Researcher: What is the target, and how does the starting design sit on it?

The target is a metallo-beta-lactamase domain-containing protein from Cyanobacteriota: MNDKIQDQSKDREGNPNHAKRLFSGTKTPGKGLTVSKEPRQVLESVYGFPPNRETLGGTAYLIVENDGNILVDCPPWTDHTKLFLKEQGGVDWFIFTHRQGISQQVRHIQEMFACQLVIQEQEAYLLPDLKVTTFREREEITPHCLLLWTPGFSPGSSCLHYQAWGGVLFTGRHILPNQHGQPLPLRTAKTFHWPRQITSVQSLLDQFTQDTLQFICPGANTGFLRGQGKIKEAYEALKKLDMDELRSVEPGL

The starting design is a 67-residue minibinder: MSDTEKMTDAQLRRLLAGWDKDELIDFIQFDFGDGDRPNPARRAELQKYDREGLIEEILRLNREAKQ

Modeller: Every structure and binding outcome here is computed, not measured. The binder lays its second helix across the target's Tyr125, Pro155 and Phe192, and the following loop reaches the target's Glu121, Arg136 and Arg196.

Researcher: The first round puts methionine in place of the binder's Trp19 and asparagine in place of Arg37. What happens?

Modeller: Trp19 rests against the target's Phe192, while Arg37 forms a salt bridge with Glu121 and lies near Arg136. The variant scores far below the parent sequence, and no reliable bound structure emerges. Losing either the aromatic ring or the charge pair could be responsible.

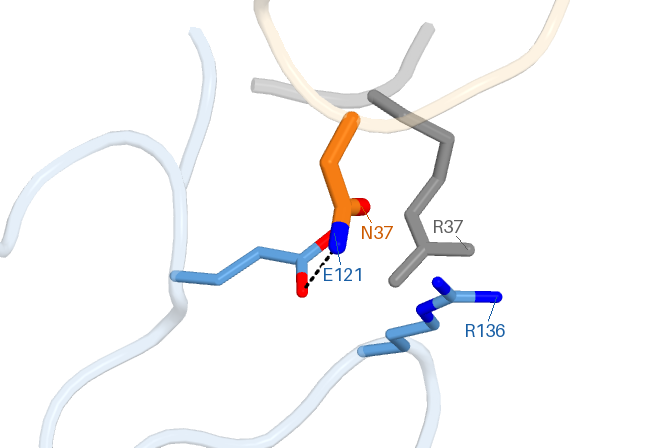
Asparagine in place of Arg37 near Glu121 and Arg136, with the old side chain gray, the new one orange and target residues blue. Throughout, dashed lines are the polar contacts of just the one model drawn; the text counts only contacts that most of the models share.

Researcher: And glutamate in place of Asp26, with aspartate in place of Arg37?

Modeller: Besides Arg37's salt bridge, this involves Asp26, which pairs with the target's Arg99 and hydrogen-bonds to Tyr125. Predicted binding is greatly reduced, again without a dependable placement. An acid at 37 might repel Glu121, but the two substitutions cannot be separated.

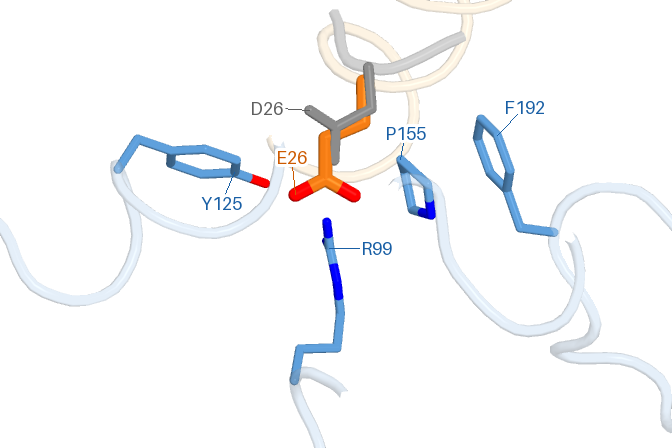
Glutamate in place of Asp26, overlaid on the earlier pose, with the target's Arg99, Tyr125, Pro155 and Phe192.

Researcher: What about glutamine in place of Lys66?

Modeller: Lys66, in the fourth helix, makes no lasting contact with the target. The variant is predicted to bind far more weakly. Glutamine also stays clear, and although the binder's Gln29 loses its hydrogen bond to Gln122, the contacts offer no convincing explanation.

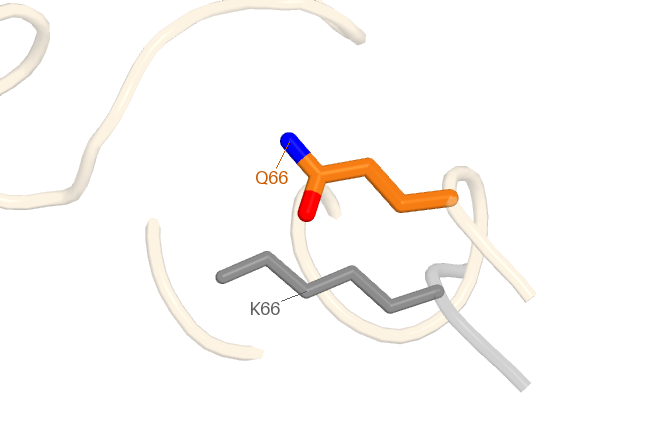
Glutamine in place of Lys66, with no target residue close enough to draw.

Researcher: How about tyrosine in place of Met7 and threonine in place of Glu23?

Modeller: Met7, in the opening loop, is off the interface, and Glu23, in the second helix, only grazes the target's Phe192. Predicted binding is improved, so this becomes the parent sequence. Thr23 settles against Phe192, Tyr7 brushes Pro195, and the binder's Pro38 meets Gln122. Closer packing may help, though neither substitution can claim the gain alone.

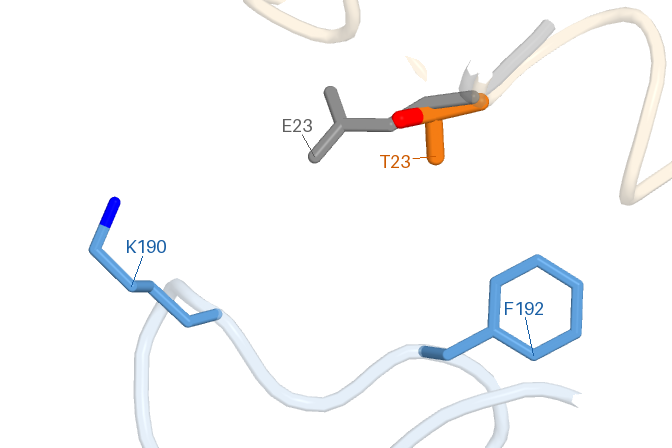
Threonine in place of Glu23, beside the target's Lys190 and Phe192.

Researcher: Next comes isoleucine in place of Tyr7 and arginine in place of Phe30.

Modeller: Tyr7 has just that light contact, whereas Phe30 nestles among the target's Pro151, Pro155, Phe192, His193 and Arg196. The pair is predicted to be severely damaging, leaving no trustworthy complex. Arginine is the likelier cause, since it would bring a charge into a largely nonpolar pocket bordered by another arginine.

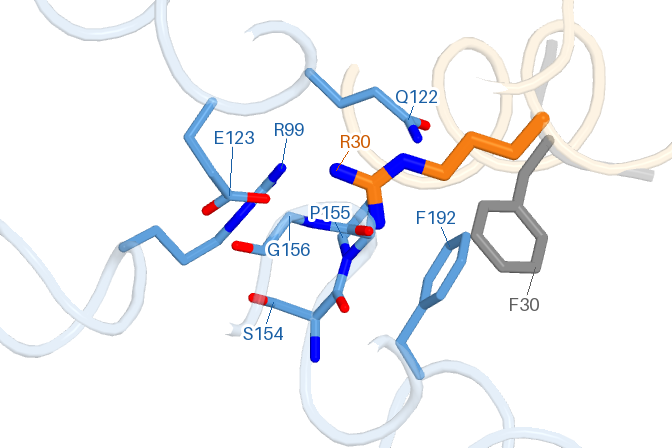
Arginine in place of Phe30, overlaid on the earlier pose, with target residues including Arg99, Pro155 and Phe192.

Researcher: What of serine in place of Asp26 and valine in place of Phe30?

Modeller: These are the residues that hold Arg99 and fill that pocket. The variant is expected to be a much weaker binder. It repositions, with Ser26 bonding to the target's Gln122 and Val30 reaching only His193 and Arg196, while Arg37 leaves Glu121. New salt bridges from the binder's Asp3 and Lys6 apparently cannot compensate for the lost central contacts.

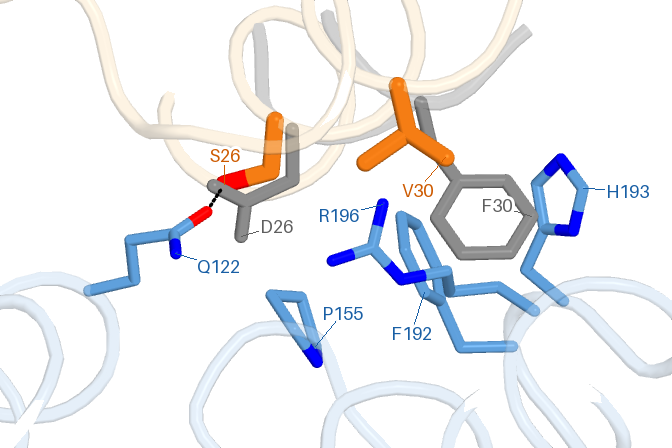
Valine in place of Phe30 and serine in place of Asp26, with the old binder overlaid on the new pose, near Gln122, Pro155, Phe192, His193 and Arg196.

Researcher: And tyrosine in place of Leu15?

Modeller: Leu15, in the first helix, just skims the target's Arg187. The substitution is predicted to be advantageous and joins the parent sequence. Tyr15 hydrogen-bonds to the target's Glu250 and leans on Pro251. Its longer, hydroxyl-tipped ring probably engages a loop that leucine cannot reach.

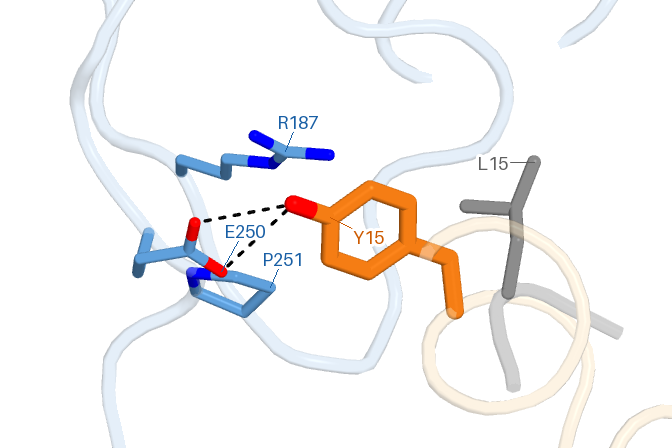
Tyrosine in place of Leu15, with the target's Arg187, Glu250 and Pro251.

Researcher: What happens with glutamate in place of Thr23 and lysine in place of Pro40?

Modeller: Thr23 lies against the target's Phe192, and Pro40, in the third helix, has no regular partner. This scores below the parent sequence. Glu23 makes only glancing contact, Lys40 finds nothing, and Tyr15 loses Glu250 and Pro251. Those losses may outweigh a new hydrogen bond from the binder's Arg43 to Tyr125.

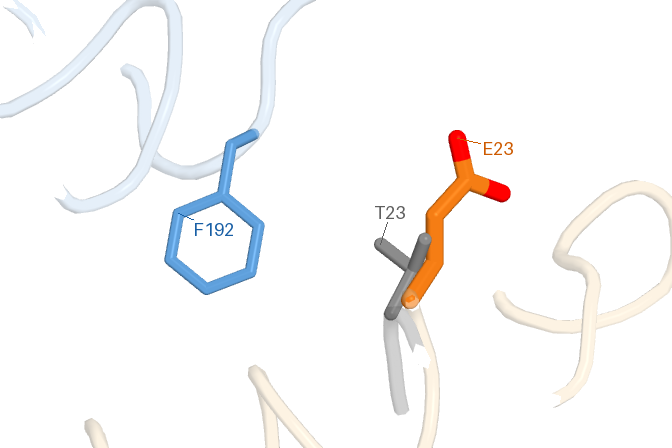
Glutamate in place of Thr23, next to the target's Phe192.

Researcher: How does alanine in place of Glu45 fare?

Modeller: Glu45 is also in the third helix and off the interface. Predicted binding is sharply reduced. Alanine touches no target residue either, yet the binder's Asp36 loses its bonds to Gln122 and Arg196, and Arg37 packs less against Glu121. Glu45 may support that binder loop indirectly, though the contacts do not show how.

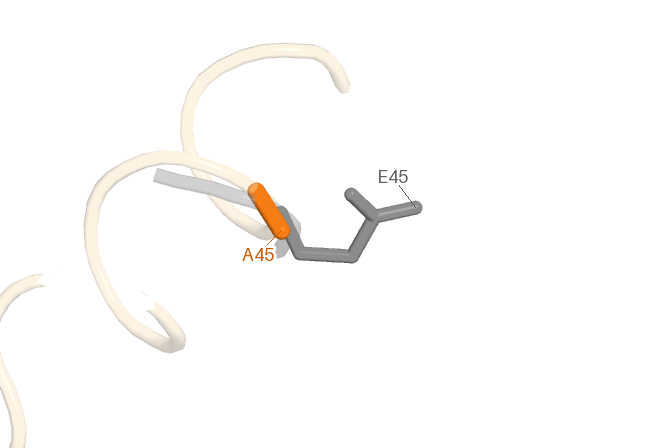
Alanine in place of Glu45, with no target residue within drawing range.

Researcher: What about methionine in place of Asp3?

Modeller: Asp3, near the binder's amino terminus, touches the target's Pro195. Predicted binding is essentially unchanged, and the parent sequence keeps aspartate. Methionine retains Pro195 and adds His193, suggesting that extra packing at this edge is worth little.

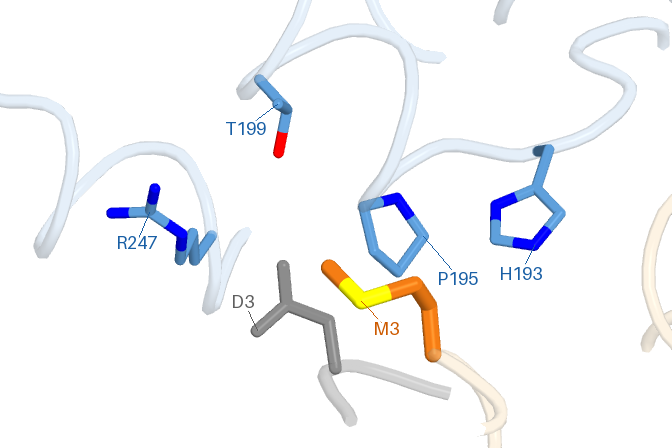
Methionine in place of Asp3, with the target's His193, Pro195, Thr199 and Arg247.

Researcher: And glutamate in place of Asp26, on its own?

Modeller: Asp26 bonds to the target's Arg99 and Tyr125 while lying against Pro155 and Phe192. The variant is predicted to bind much more weakly. Glu26 touches Gln122, Pro155 and Phe192 but makes neither bond, and Tyr15 loses its partners too. The charge is the same, so the extra methylene probably puts the carboxylate out of position.

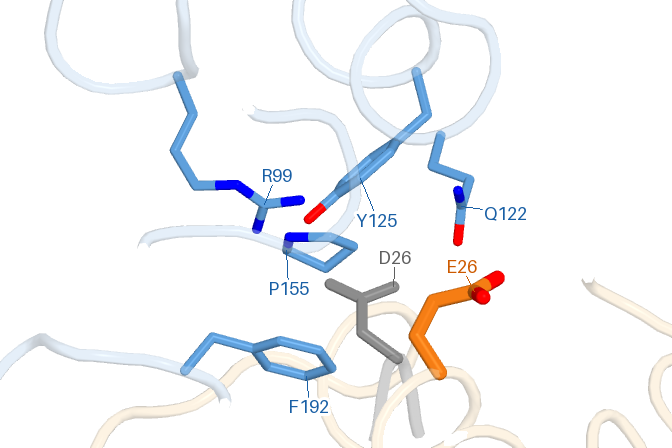
Glutamate in place of Asp26, with the target's Arg99, Gln122, Tyr125, Pro155 and Phe192.

Researcher: What does isoleucine in place of Tyr15 do?

Modeller: Tyr15 engages the target's Glu250 and Pro251. The variant scores well below the parent sequence. Like the original leucine, isoleucine merely brushes Arg187, which suggests that this position needs tyrosine's reach or hydroxyl beyond simple hydrophobicity.

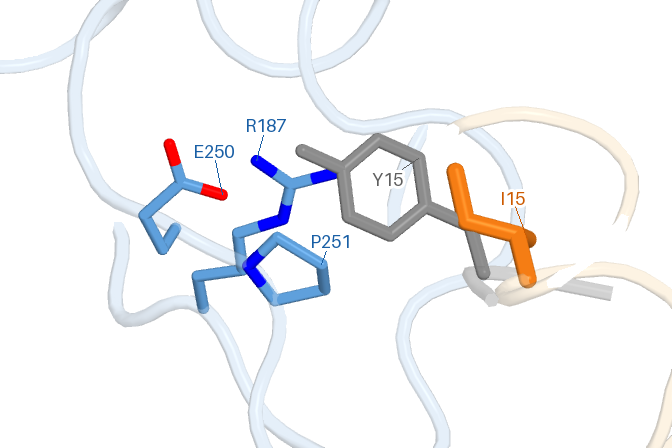
Isoleucine in place of Tyr15, with the target's Arg187, Glu250 and Pro251.

Researcher: Now take glutamate in place of Thr23 with glutamine in place of Ala65.

Modeller: Thr23 contacts the target's Phe192, while Ala65, in the fourth helix, has no partner. This is expected to be a weaker binder. Gln65 adds no contact, Glu23 hardly meets Phe192, and Tyr15 again lets go of Glu250 and Pro251. The repeated pattern hints that glutamate fits poorly in this pose, though it is not tested alone.

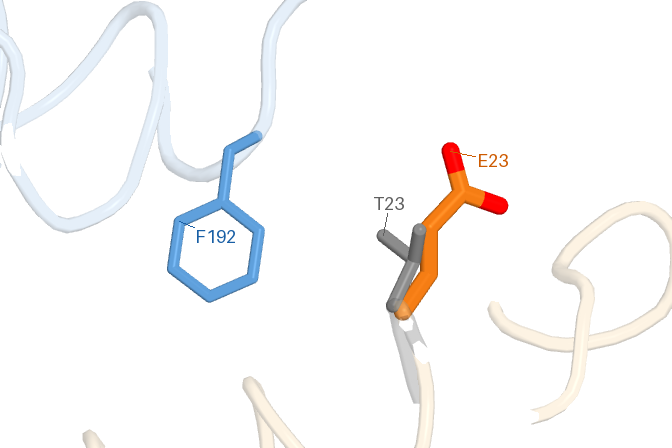
Glutamate in place of Thr23, beside the target's Phe192.

Researcher: And glutamate in place of Thr23 with asparagine in place of Asp31?

Modeller: Thr23 sits against Phe192, and Asp31, further along the second helix, hydrogen-bonds to the target's His193. Predicted binding is greatly improved, and both substitutions enter the parent sequence. The binder settles differently: Asn31 bonds to the backbone of Phe192, and Glu23 forms a salt bridge with Lys190 while contacting Phe192. Asp3 pairs with Arg187, and Tyr15 trades its Glu250 bond for the backbone of Thr188. Asparagine can donate a hydrogen bond where aspartate normally cannot, which may favor an arrangement that suits Glu23, but neither substitution is isolated here.

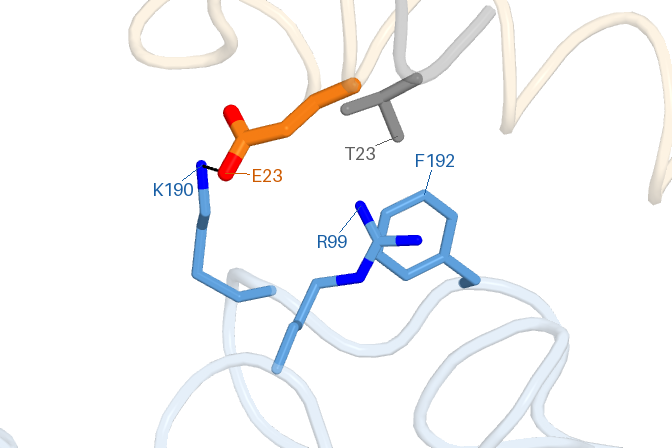
Glutamate in place of Thr23, with the target's Arg99, Lys190 and Phe192.

Researcher: What follows from aspartate in place of Tyr15 and tyrosine in place of Pro38?

Modeller: Tyr15 now bonds to the target's backbone at Thr188 and Thr191 and lies against Ala189, Pro251 and Leu253. Pro38 touches Glu121 and Gln122. The pair is predicted to be highly damaging. Tyr38 keeps proline's partners, but Asp15 has none, and Trp19 loses its hold on Ala189 and Thr191. That points toward position 15, without clearing position 38.

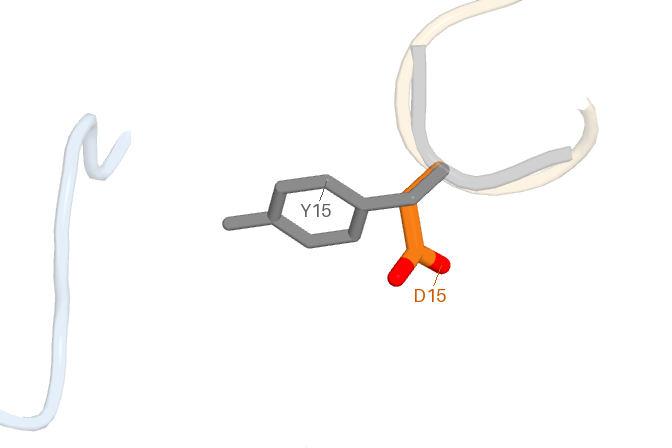
Aspartate in place of Tyr15, with the old binder overlaid on the new pose and no target residue near enough to draw.

Researcher: How about glutamine in place of Glu23?

Modeller: Glu23 pairs with the target's Lys190 and rests on Phe192. The variant scores far below the parent sequence. Glutamine forms no salt bridge and scarcely reaches Phe192. The binder moves, Asn31 bonds to His193, and Asp3 releases Arg187. Since the two side chains are similar in size, the negative charge probably helps hold the parent's arrangement.

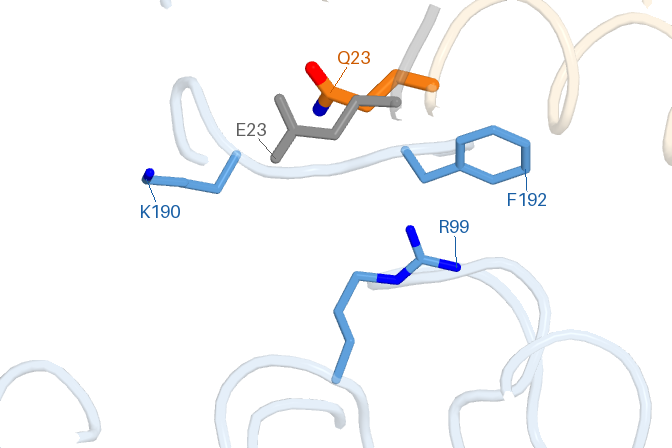
Glutamine in place of Glu23, with the target's Arg99, Lys190 and Phe192.

Researcher: And serine in place of Asp26 with lysine in place of Arg37?

Modeller: Asp26 still holds the target's Arg99 and Tyr125, and Arg37 holds Glu121. Predicted binding is strongly reduced. The binder slides, Ser26 turns to Gln122, and Lys37 finds no stable partner despite keeping the positive charge. The binder's Glu23 and Asp20 take over Arg99 and Tyr125, seemingly without making up the loss. Either substitution could drive this.

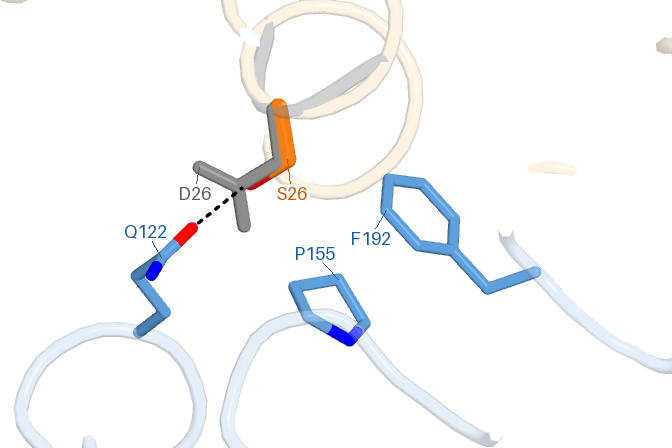
Serine in place of Asp26, with the old binder overlaid on the new pose, near Gln122, Pro155 and Phe192.

Researcher: What about glutamate in place of Arg14 and methionine in place of Glu23?

Modeller: Arg14, in the first helix, grazes the target's Leu253, while Glu23 bridges to Lys190. The variant is expected to be a far weaker binder. Glu14 makes no lasting contact, and Met23 only brushes Arg99, Lys190 and Phe192. The missing salt bridge is a plausible cause, as with glutamine, although the charge reversal at 14 may contribute.

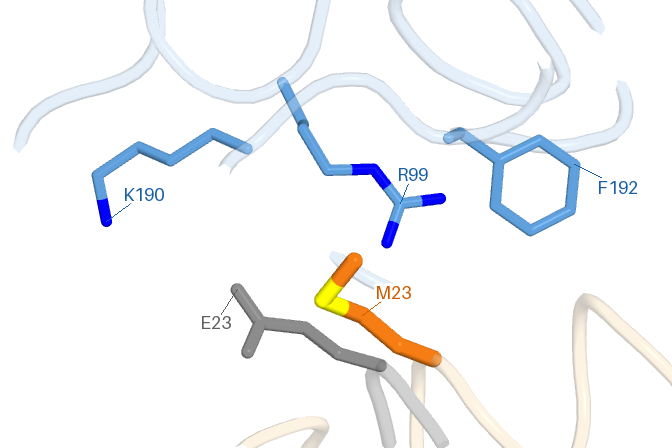
Methionine in place of Glu23, with the target's Arg99, Lys190 and Phe192.

Researcher: Which design comes out best overall?

Modeller: The one from the fourteenth round: MSDTEKYTDAQLRRYLAGWDKDELIDFIQFNFGDGDRPNPARRAELQKYDREGLIEEILRLNREAKQ

It carries tyrosine in place of Met7, tyrosine in place of Leu15 and asparagine in place of Asp31, with Glu23 restored. It is predicted to bind far more tightly than the starting design, and its interface is modelled with confidence. Tyr7 now engages the target's Glu250 and Pro251.

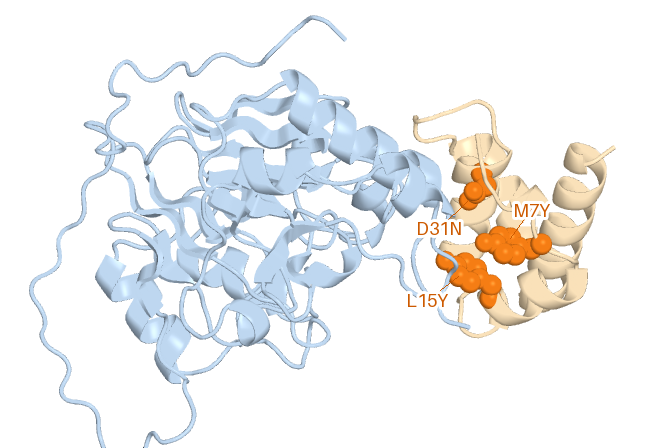
The whole final complex, with the target pale blue, the binder pale orange and side chains that differ from the start as orange spheres.

Researcher: So what does this target want from a binder?

Modeller: The predictions favor a short acid at binder position 26 for the target's Arg99 and Tyr125, and tyrosine at 15 against the Thr188 loop and Pro251. They favor glutamate at 23 for Lys190 when asparagine at 31 can bond to the backbone of Phe192. They also support keeping Phe30 in its pocket, Trp19 beside Phe192 and Arg37 opposite Glu121, though those three change only alongside other substitutions.

They argue against lengthening or shrinking Asp26, putting a smaller side chain at 15, or neutralizing Glu23 once it pairs with Lys190. Positions off the interface deserve caution too, since replacing either Glu45 or Lys66 greatly reduces predicted binding.